# Designing a minibinder against a DUF4376 domain-containing protein

Target, a DUF4376 domain-containing protein: MGHRALVAYRRPDHLYDLRYSHWGGDDLALVDGIDAQTPLADGRVDGDLLADSIARERILSDHLDPRTYEALYLVAPGEEYVVDAYQVCWLEWGDGRDGSRGAIVAVEHEDDRAVRIWFRATKTVLGDAIEMGALSRRAAQAYLEARVREDRDGTIYTYGTDEYEPPPDCWPDDDPENGVQ

Starting binder: DDDDYEIIKKNDDYKEALRILAELSKEFDFGDGEDEENFIKLLDYVIDVAIKQAERKFDDEDR

Predicted complex (target, then binder):
């Protein structure tokens, strides 16, 4: 039973320091727990770094294993201490040995249950369709990715490839000042 | 919980819809865009019904 979360803290140079939370994936619990007075949510986020100085573009491909993590938090320390939360979705049906395709779906605190229900029900139906021979796994994955994009504006990514593959344009930085390019 | 989603699998209308999808997938002329569109529409419907059923179950448990 996994409740794991990856927590990415933005640095002044706009790179990220990554930390682990063993329970932070449960009901987006860290959205309310992470703030300027308790940046590690009173120990709910590990004090040790998993990685440091990671480019935003590499968080998904290099660090967010969709089979390991249920949530991603992007923390922008500052005067307001903004916390953005994402549900992590594993987009494959396998024996657990070749999974690398995932998605993140931005969620508000009160929407987490609805997104989780939506994703699990959708994936269950597609799994049954595969089992009955109505769809190949490849076709079911293409359908699932389309639903994630169309229904929830999710960002699709590939984790763990040796070849760098940056996230597509559809994972924009939601801080407009930093998007001046 | 997997048990919460097993109720979708036991619904008789759901099981019948999956059987229809499987039969359609065997005999569809997918060179005809209308056949592919009809298959996808049925799949969309089945999934939308399953989502609604799952949402209703979890709403009942929250009371």
């Amino acid at each position: 039973m996994g409740h794991r979360a990856l927590v990415a803290y933005r640095r002044p140079d706009h790179l990220y320091d990554l930390r682990y939370s063993h329970w932070g994936g449960d009901d987006l619990a860290l959205v309310d727990g992470i703030d300027a007075q308790t940046p590690l949510a009173d120990g709910r986020v590990d004090g040790d770094l998993l990685a440091d100085s990671i480019a935003r573009e590499r968080i998904l491909s290099d660090h967010l294993d969709p089979r390991t993590y249920e949530a991603l938090y992007l923390v922008a320390p500052g005067e307001e201490y903004v916390v953005d939360a994402y549900q992590v979705c594993w987009l494959e049906w396998g024996d657990g040995r070749d999974g690398s395709r995932g998605a993140i779906v931005a969620v508000e605190h009160e929407d987490d249950r609805a997104v989780r229900i939506w994703f699990r029900a959708t994936k269950t139906v597609l799994g049954d369709a595969i089992e009955m021979g109505a769809l190949s796994r490849r076709a079911a994955q293409a359908y699932l990715e389309a639903r994630v994009r169309e229904d929830r504006d999710g960002t699709i990514y590939t984790y763990g490839t040796d070849e760098y593959e940056p996230p597509p344009d559809c994972w924009p930085d939601d801080d407009p000042e930093n998007g001046v390019q | 919980d997997d048990d919460d989603y097993e109720i979708i699998k036991k619904n008789d209308d759901y099981k019948e819809a999956l059987r229809i999808l499987a039969e359609l997938s065997k005999e569809f002329d997918f060179g005809d865009g209308e056949d592919e569109e009809n298959f996808i529409k049925l799949l969309d419907y089945v999934i939308d019904v399953a989502i609604k059923q799952a949402e209703r179950k979890f709403d009942d448990e929250d009371r």

All structures and binding effects here are computed, not measured, and may be mistaken.

## Contacts across the binder's three helices

Problem: Does Tyr5Leu with Gln53Glu help or hurt?

Solution: Neither, in the prediction, so the starting binder remains the current lead. Leu5 trades tyrosine's contacts with target Arg120 and Ala121 for target Thr124, apparently an even exchange. Binder position 53 has no steady partner either way.

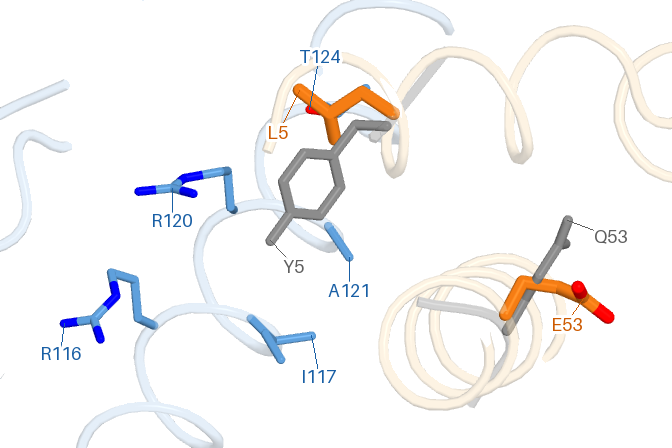
Tyr5Leu and Gln53Glu, with old side chains gray, new ones orange, and target residues including Arg120, Ala121 and Thr124 blue. These views use one predicted model apiece and draw its polar contacts as dashes; the description keeps to bonds found in a majority of the models.

Problem: Rate Arg19His with Asp62Glu as a modification to the binder.

Solution: Harmful, the prediction suggests. Binder position 19 only grazes target Met132 before and after. The likelier cause is that Glu62, despite keeping the charge, loses aspartate's salt bridge to target Arg113.

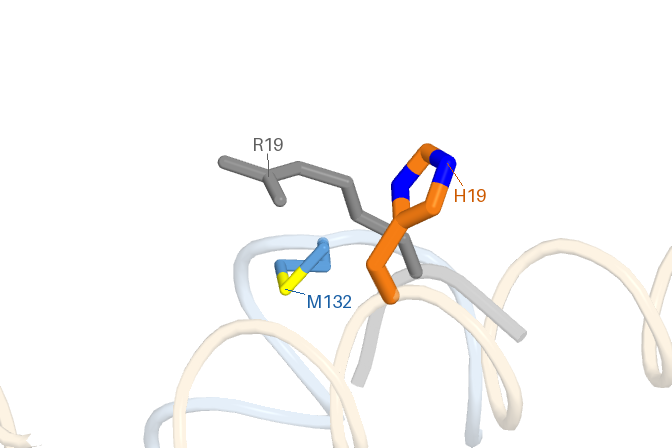
Arg19His beside target Met132.

Problem: What are Tyr5Trp and Asp44Glu likely to do to binding?

Solution: They are predicted to enhance it, and this variant becomes the current lead. Trp5 keeps target Arg120 and Ala121 and spreads its larger ring to target Thr124. Glu44 retains the hydrogen bond to target Tyr143 but stops resting against it, and binder Asp48 loses its salt bridge to target Arg147. Tryptophan's wider coverage plausibly helps, though the swaps come together.

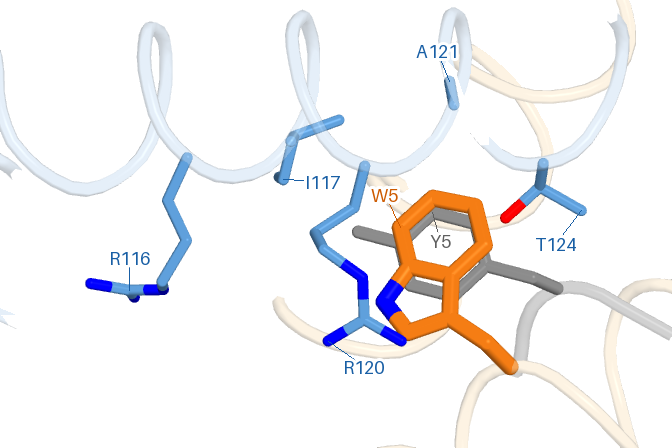
Tyr5Trp with target Arg120, Ala121 and Thr124.

Problem: Does Tyr14Trp with Phe58Gly help or hurt?

Solution: Neither, as modelled, and the swaps are not kept. Trp14 lies against target Thr124, Val125 and Asp128 but forfeits tyrosine's hydrogen bond to that aspartate. Gly58 gives up packing against target Arg113 and Ile117. Gains and losses may cancel.

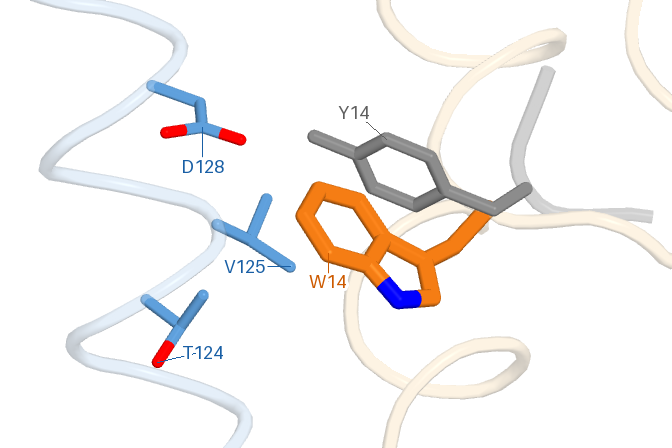
Tyr14Trp with target Thr124, Val125 and Asp128.

## The binder's third helix and its neighbors

Problem: Rate Asp1Ser with Ile47His.

Solution: Very harmful, by prediction. Binder position 1 stays peripheral. Ile47 nestles among target Thr122, Val125 and Tyr143, whereas His47 hydrogen-bonds to the threonine and tyrosine and leaves the valine. Binder Glu44 also loses its bond to that tyrosine. A polar ring probably suits this largely nonpolar spot poorly.

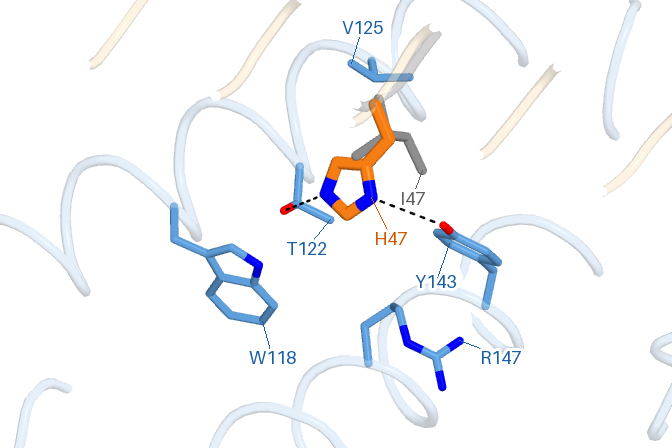
Ile47His among target Thr122, Val125 and Tyr143.

Problem: What are Tyr14Lys and Ala50Glu likely to do to binding?

Solution: They are expected to diminish it greatly. Lys14 loses tyrosine's contact with target Val125 and hydrogen bond to target Asp128. Glu50 keeps target Ala121 and reaches Val125, pressing a charge against nonpolar surface. Either swap could be responsible.

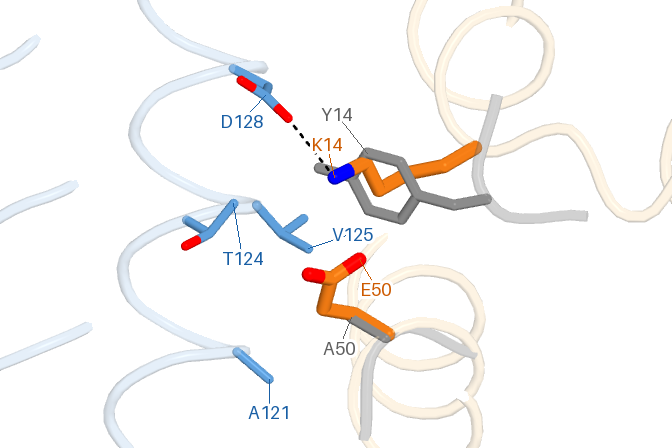
Ala50Glu and Tyr14Lys with target Ala121, Val125 and Asp128.

Problem: Does Glu44Ser with Glu55Ala help or hurt?

Solution: It hurts badly in the prediction. Ser44 still hydrogen-bonds to target Tyr143, while Ala55 loses a backbone hydrogen bond to target Arg113 and most contact with target Ile117. This hints at binder position 55 without isolating it.

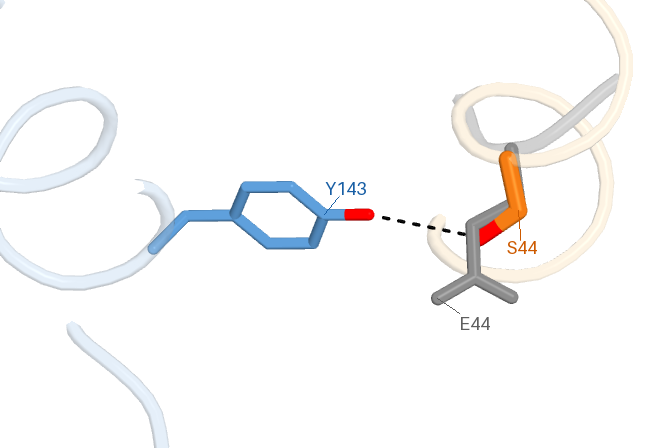
Glu44Ser beside target Tyr143.

Problem: Rate Ile47Met with Ala54Leu.

Solution: Neutral, as computed, so the current lead stands. Met47 keeps isoleucine's partners and adds target Leu126, and Leu54 extends from target Ile117 to Ala121. Binder Trp5, however, loses target Arg120 and Ala121, perhaps offsetting the gains.

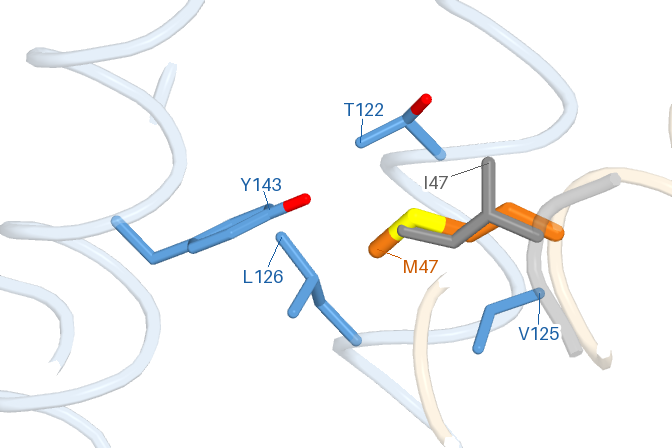
Ile47Met among target Thr122, Val125, Leu126 and Tyr143.

Problem: What are Glu44Gly and Glu55Arg likely to do to binding?

Solution: A steep decline is predicted. The glutamates' hydrogen bonds to target Tyr143 and Arg113 vanish, as does binder Asp59's salt bridge to that arginine. Glycine may loosen the helix, and Arg55 may repel the target's nearby positive charge.

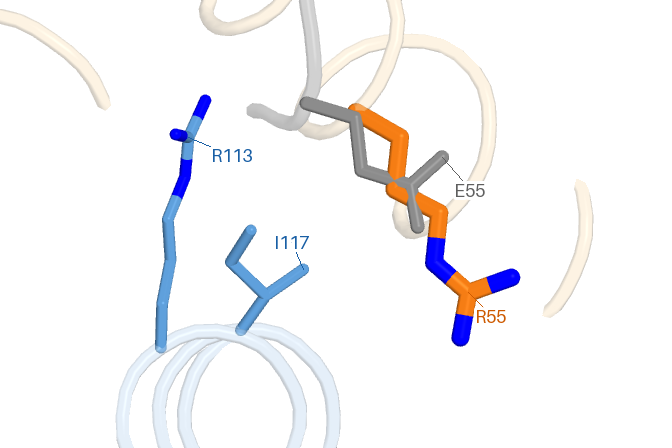
Glu55Arg with target Arg113 and Ile117.

## The flanks and center of the interface

Problem: Does Phe39Met with Leu43Met help or hurt?

Solution: It hurts, as modelled. Binder position 39 shifts from target Leu135 to Ala134. Met43 keeps target Leu126 but exchanges target Tyr143 for Leu135. These flexible chains may fit less snugly than those they replace.

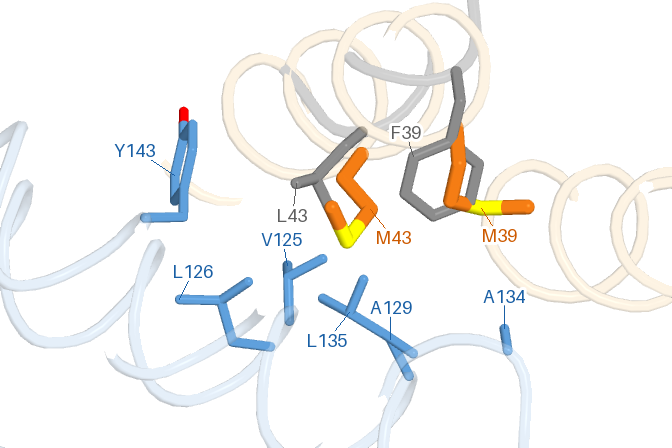
Leu43Met and Phe39Met with target Leu126, Ala134, Leu135 and Tyr143.

Problem: Rate Asp1Ser with Trp5Leu.

Solution: Harmful, by prediction. Binder position 1 merely brushes target Arg120 either way. Leu5 holds that arginine but loses target Ala121 and Thr124, supporting the idea that tryptophan's breadth matters.

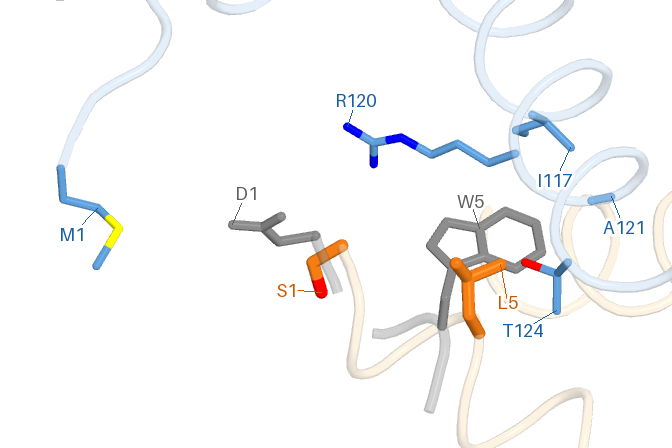
Trp5Leu and Asp1Ser with target Arg120, Ala121 and Thr124.

Problem: What are Leu18Phe and Ile47Leu likely to do to binding?

Solution: They are expected to diminish it. Phe18 adds target Ala129 and Leu47 keeps isoleucine's partners, so their own contacts do not explain the drop. Elsewhere, binder Trp5 and Ala50 lose target Ala121, suggesting a shifted fit.

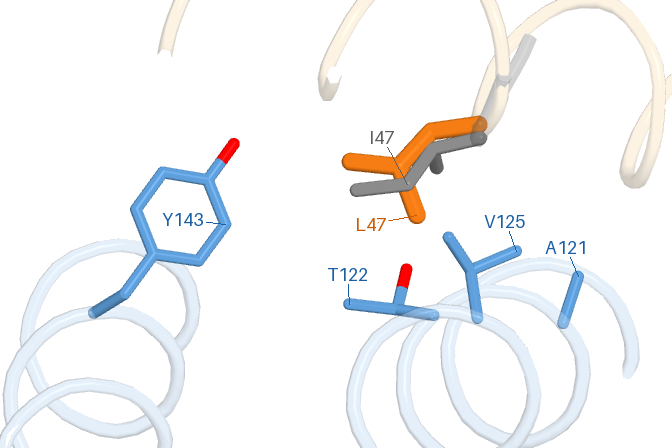
Ile47Leu among target Ala121, Thr122, Val125 and Tyr143.

Problem: Does Glu44Ala with Glu55Pro help or hurt?

Solution: It hurts severely in the prediction. Alanine's side chain cannot hydrogen-bond to target Tyr143. Pro55 keeps the backbone bond to target Arg113 but leaves target Ile117, and binder Asp62 loses its salt bridge. Proline may also distort the helix.

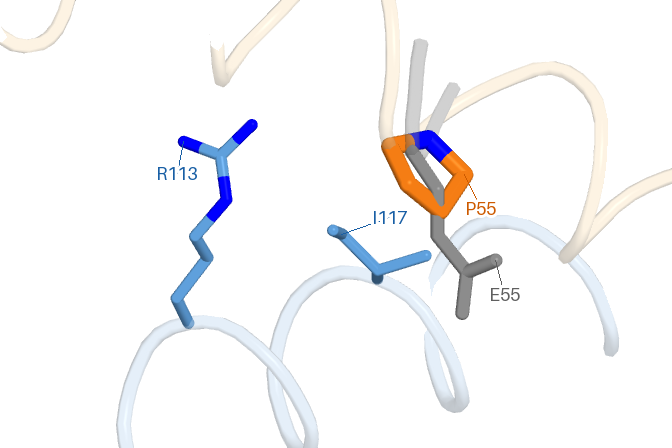
Glu55Pro with target Arg113 and Ile117.

## Around target Met132 and the adjoining loop

Problem: Rate Leu21Tyr with Phe39His.

Solution: Beneficial, as computed, and this variant becomes the current lead. Leu21 scarcely reaches target Ala129, whereas Tyr21 covers target Ala129, Met132 and Ala134. His39 largely withdraws from target Leu135, while binder Phe30 settles against target Leu135 and Ala139. The added aromatic packing probably helps, but neither swap can take sole credit.

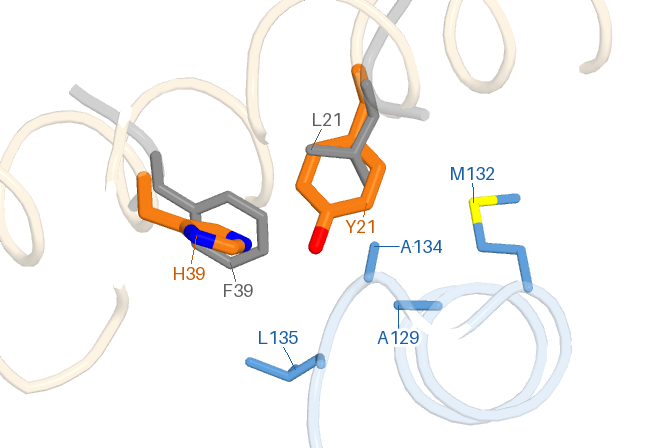
Leu21Tyr and Phe39His with target Ala129, Met132, Ala134 and Leu135.

Problem: What are Leu18Phe and Glu44Asp likely to do to binding?

Solution: Weaker binding is predicted. Asp44 keeps the hydrogen bond to target Tyr143 and gains a salt bridge to target Arg147, but no longer leans on the tyrosine. Phe18 adds target Ala129 while binder Tyr21 loses target Met132, so the rings may compete.

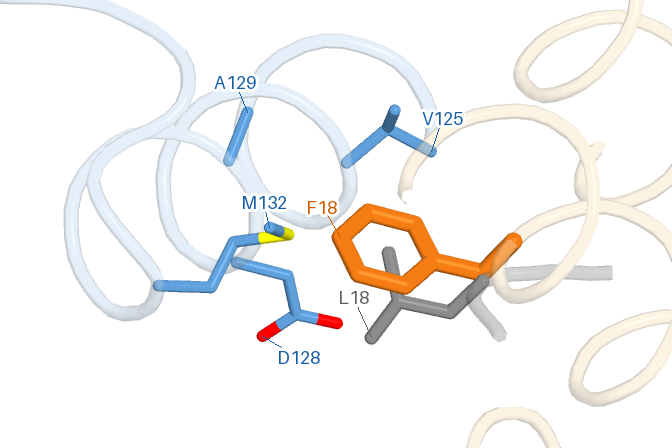
Leu18Phe with target Asp128, Ala129 and Met132.

Problem: Does Leu18Phe with Ile51Thr help or hurt?

Solution: It hurts, as modelled. With Phe18 present, binder Tyr21 again loses target Met132. The smaller, polar Thr51 also surrenders isoleucine's close fit against target Ile117 and Trp118. Both losses may contribute.

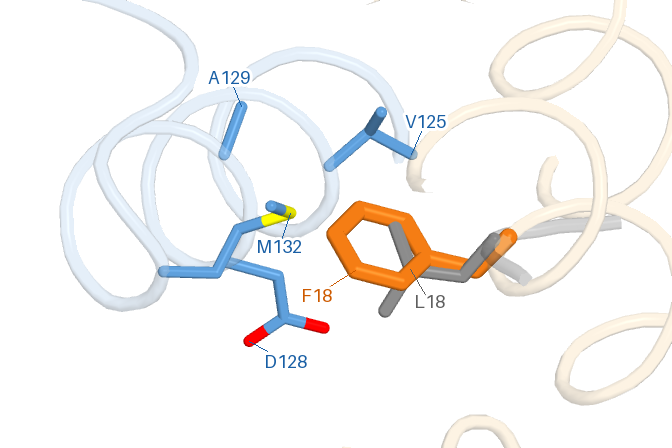
Leu18Phe near target Val125, Asp128, Ala129 and Met132.

## The whole interface

The best design carries Tyr5Trp, Leu21Tyr, Phe39His and Asp44Glu, and is predicted to be far better than the starting binder.

Final binder: DDDDWEIIKKNDDYKEALRIYAELSKEFDFGDGEDEENHIKLLEYVIDVAIKQAERKFDDEDR

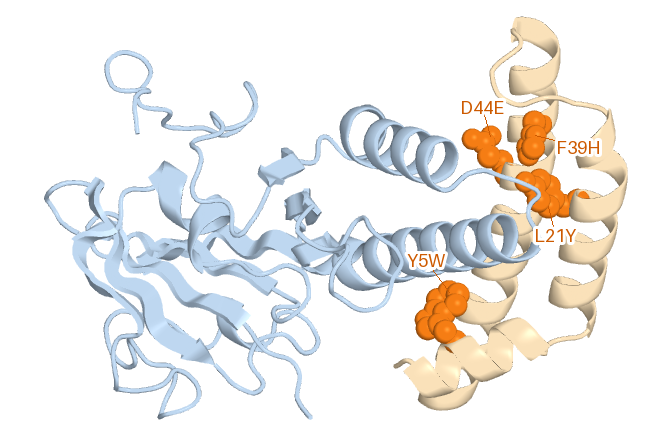
The final complex, with the target pale blue, the binder pale orange and side chains that differ from the start as orange spheres.

The predictions favor a nonpolar center on the binder's third helix: Leu43 against target Leu126 and Tyr143, isoleucine or perhaps methionine at 47 against target Thr122 and Val125, Ala50 against target Ala121, and Ile51 against target Ile117 and Trp118. Around it they favor broad aromatic side chains, with Trp5 spanning target Arg120, Ala121 and Thr124, a ring at 14 over target Val125, and Tyr21, tested only alongside His39, beside target Met132.

The preferred polar contacts join binder Glu44 to target Tyr143, binder Lys9 and Tyr14 to target Asp128, and binder Glu55, Asp59 and Asp62 to target Arg113.

With the caution that every swap comes paired, the predictions argue against polar or charged residues in the binder's nonpolar center, lysine at 14, phenylalanine at 18, methionines at both 39 and 43, lengthening Asp62, and replacing Glu44 and Glu55 together.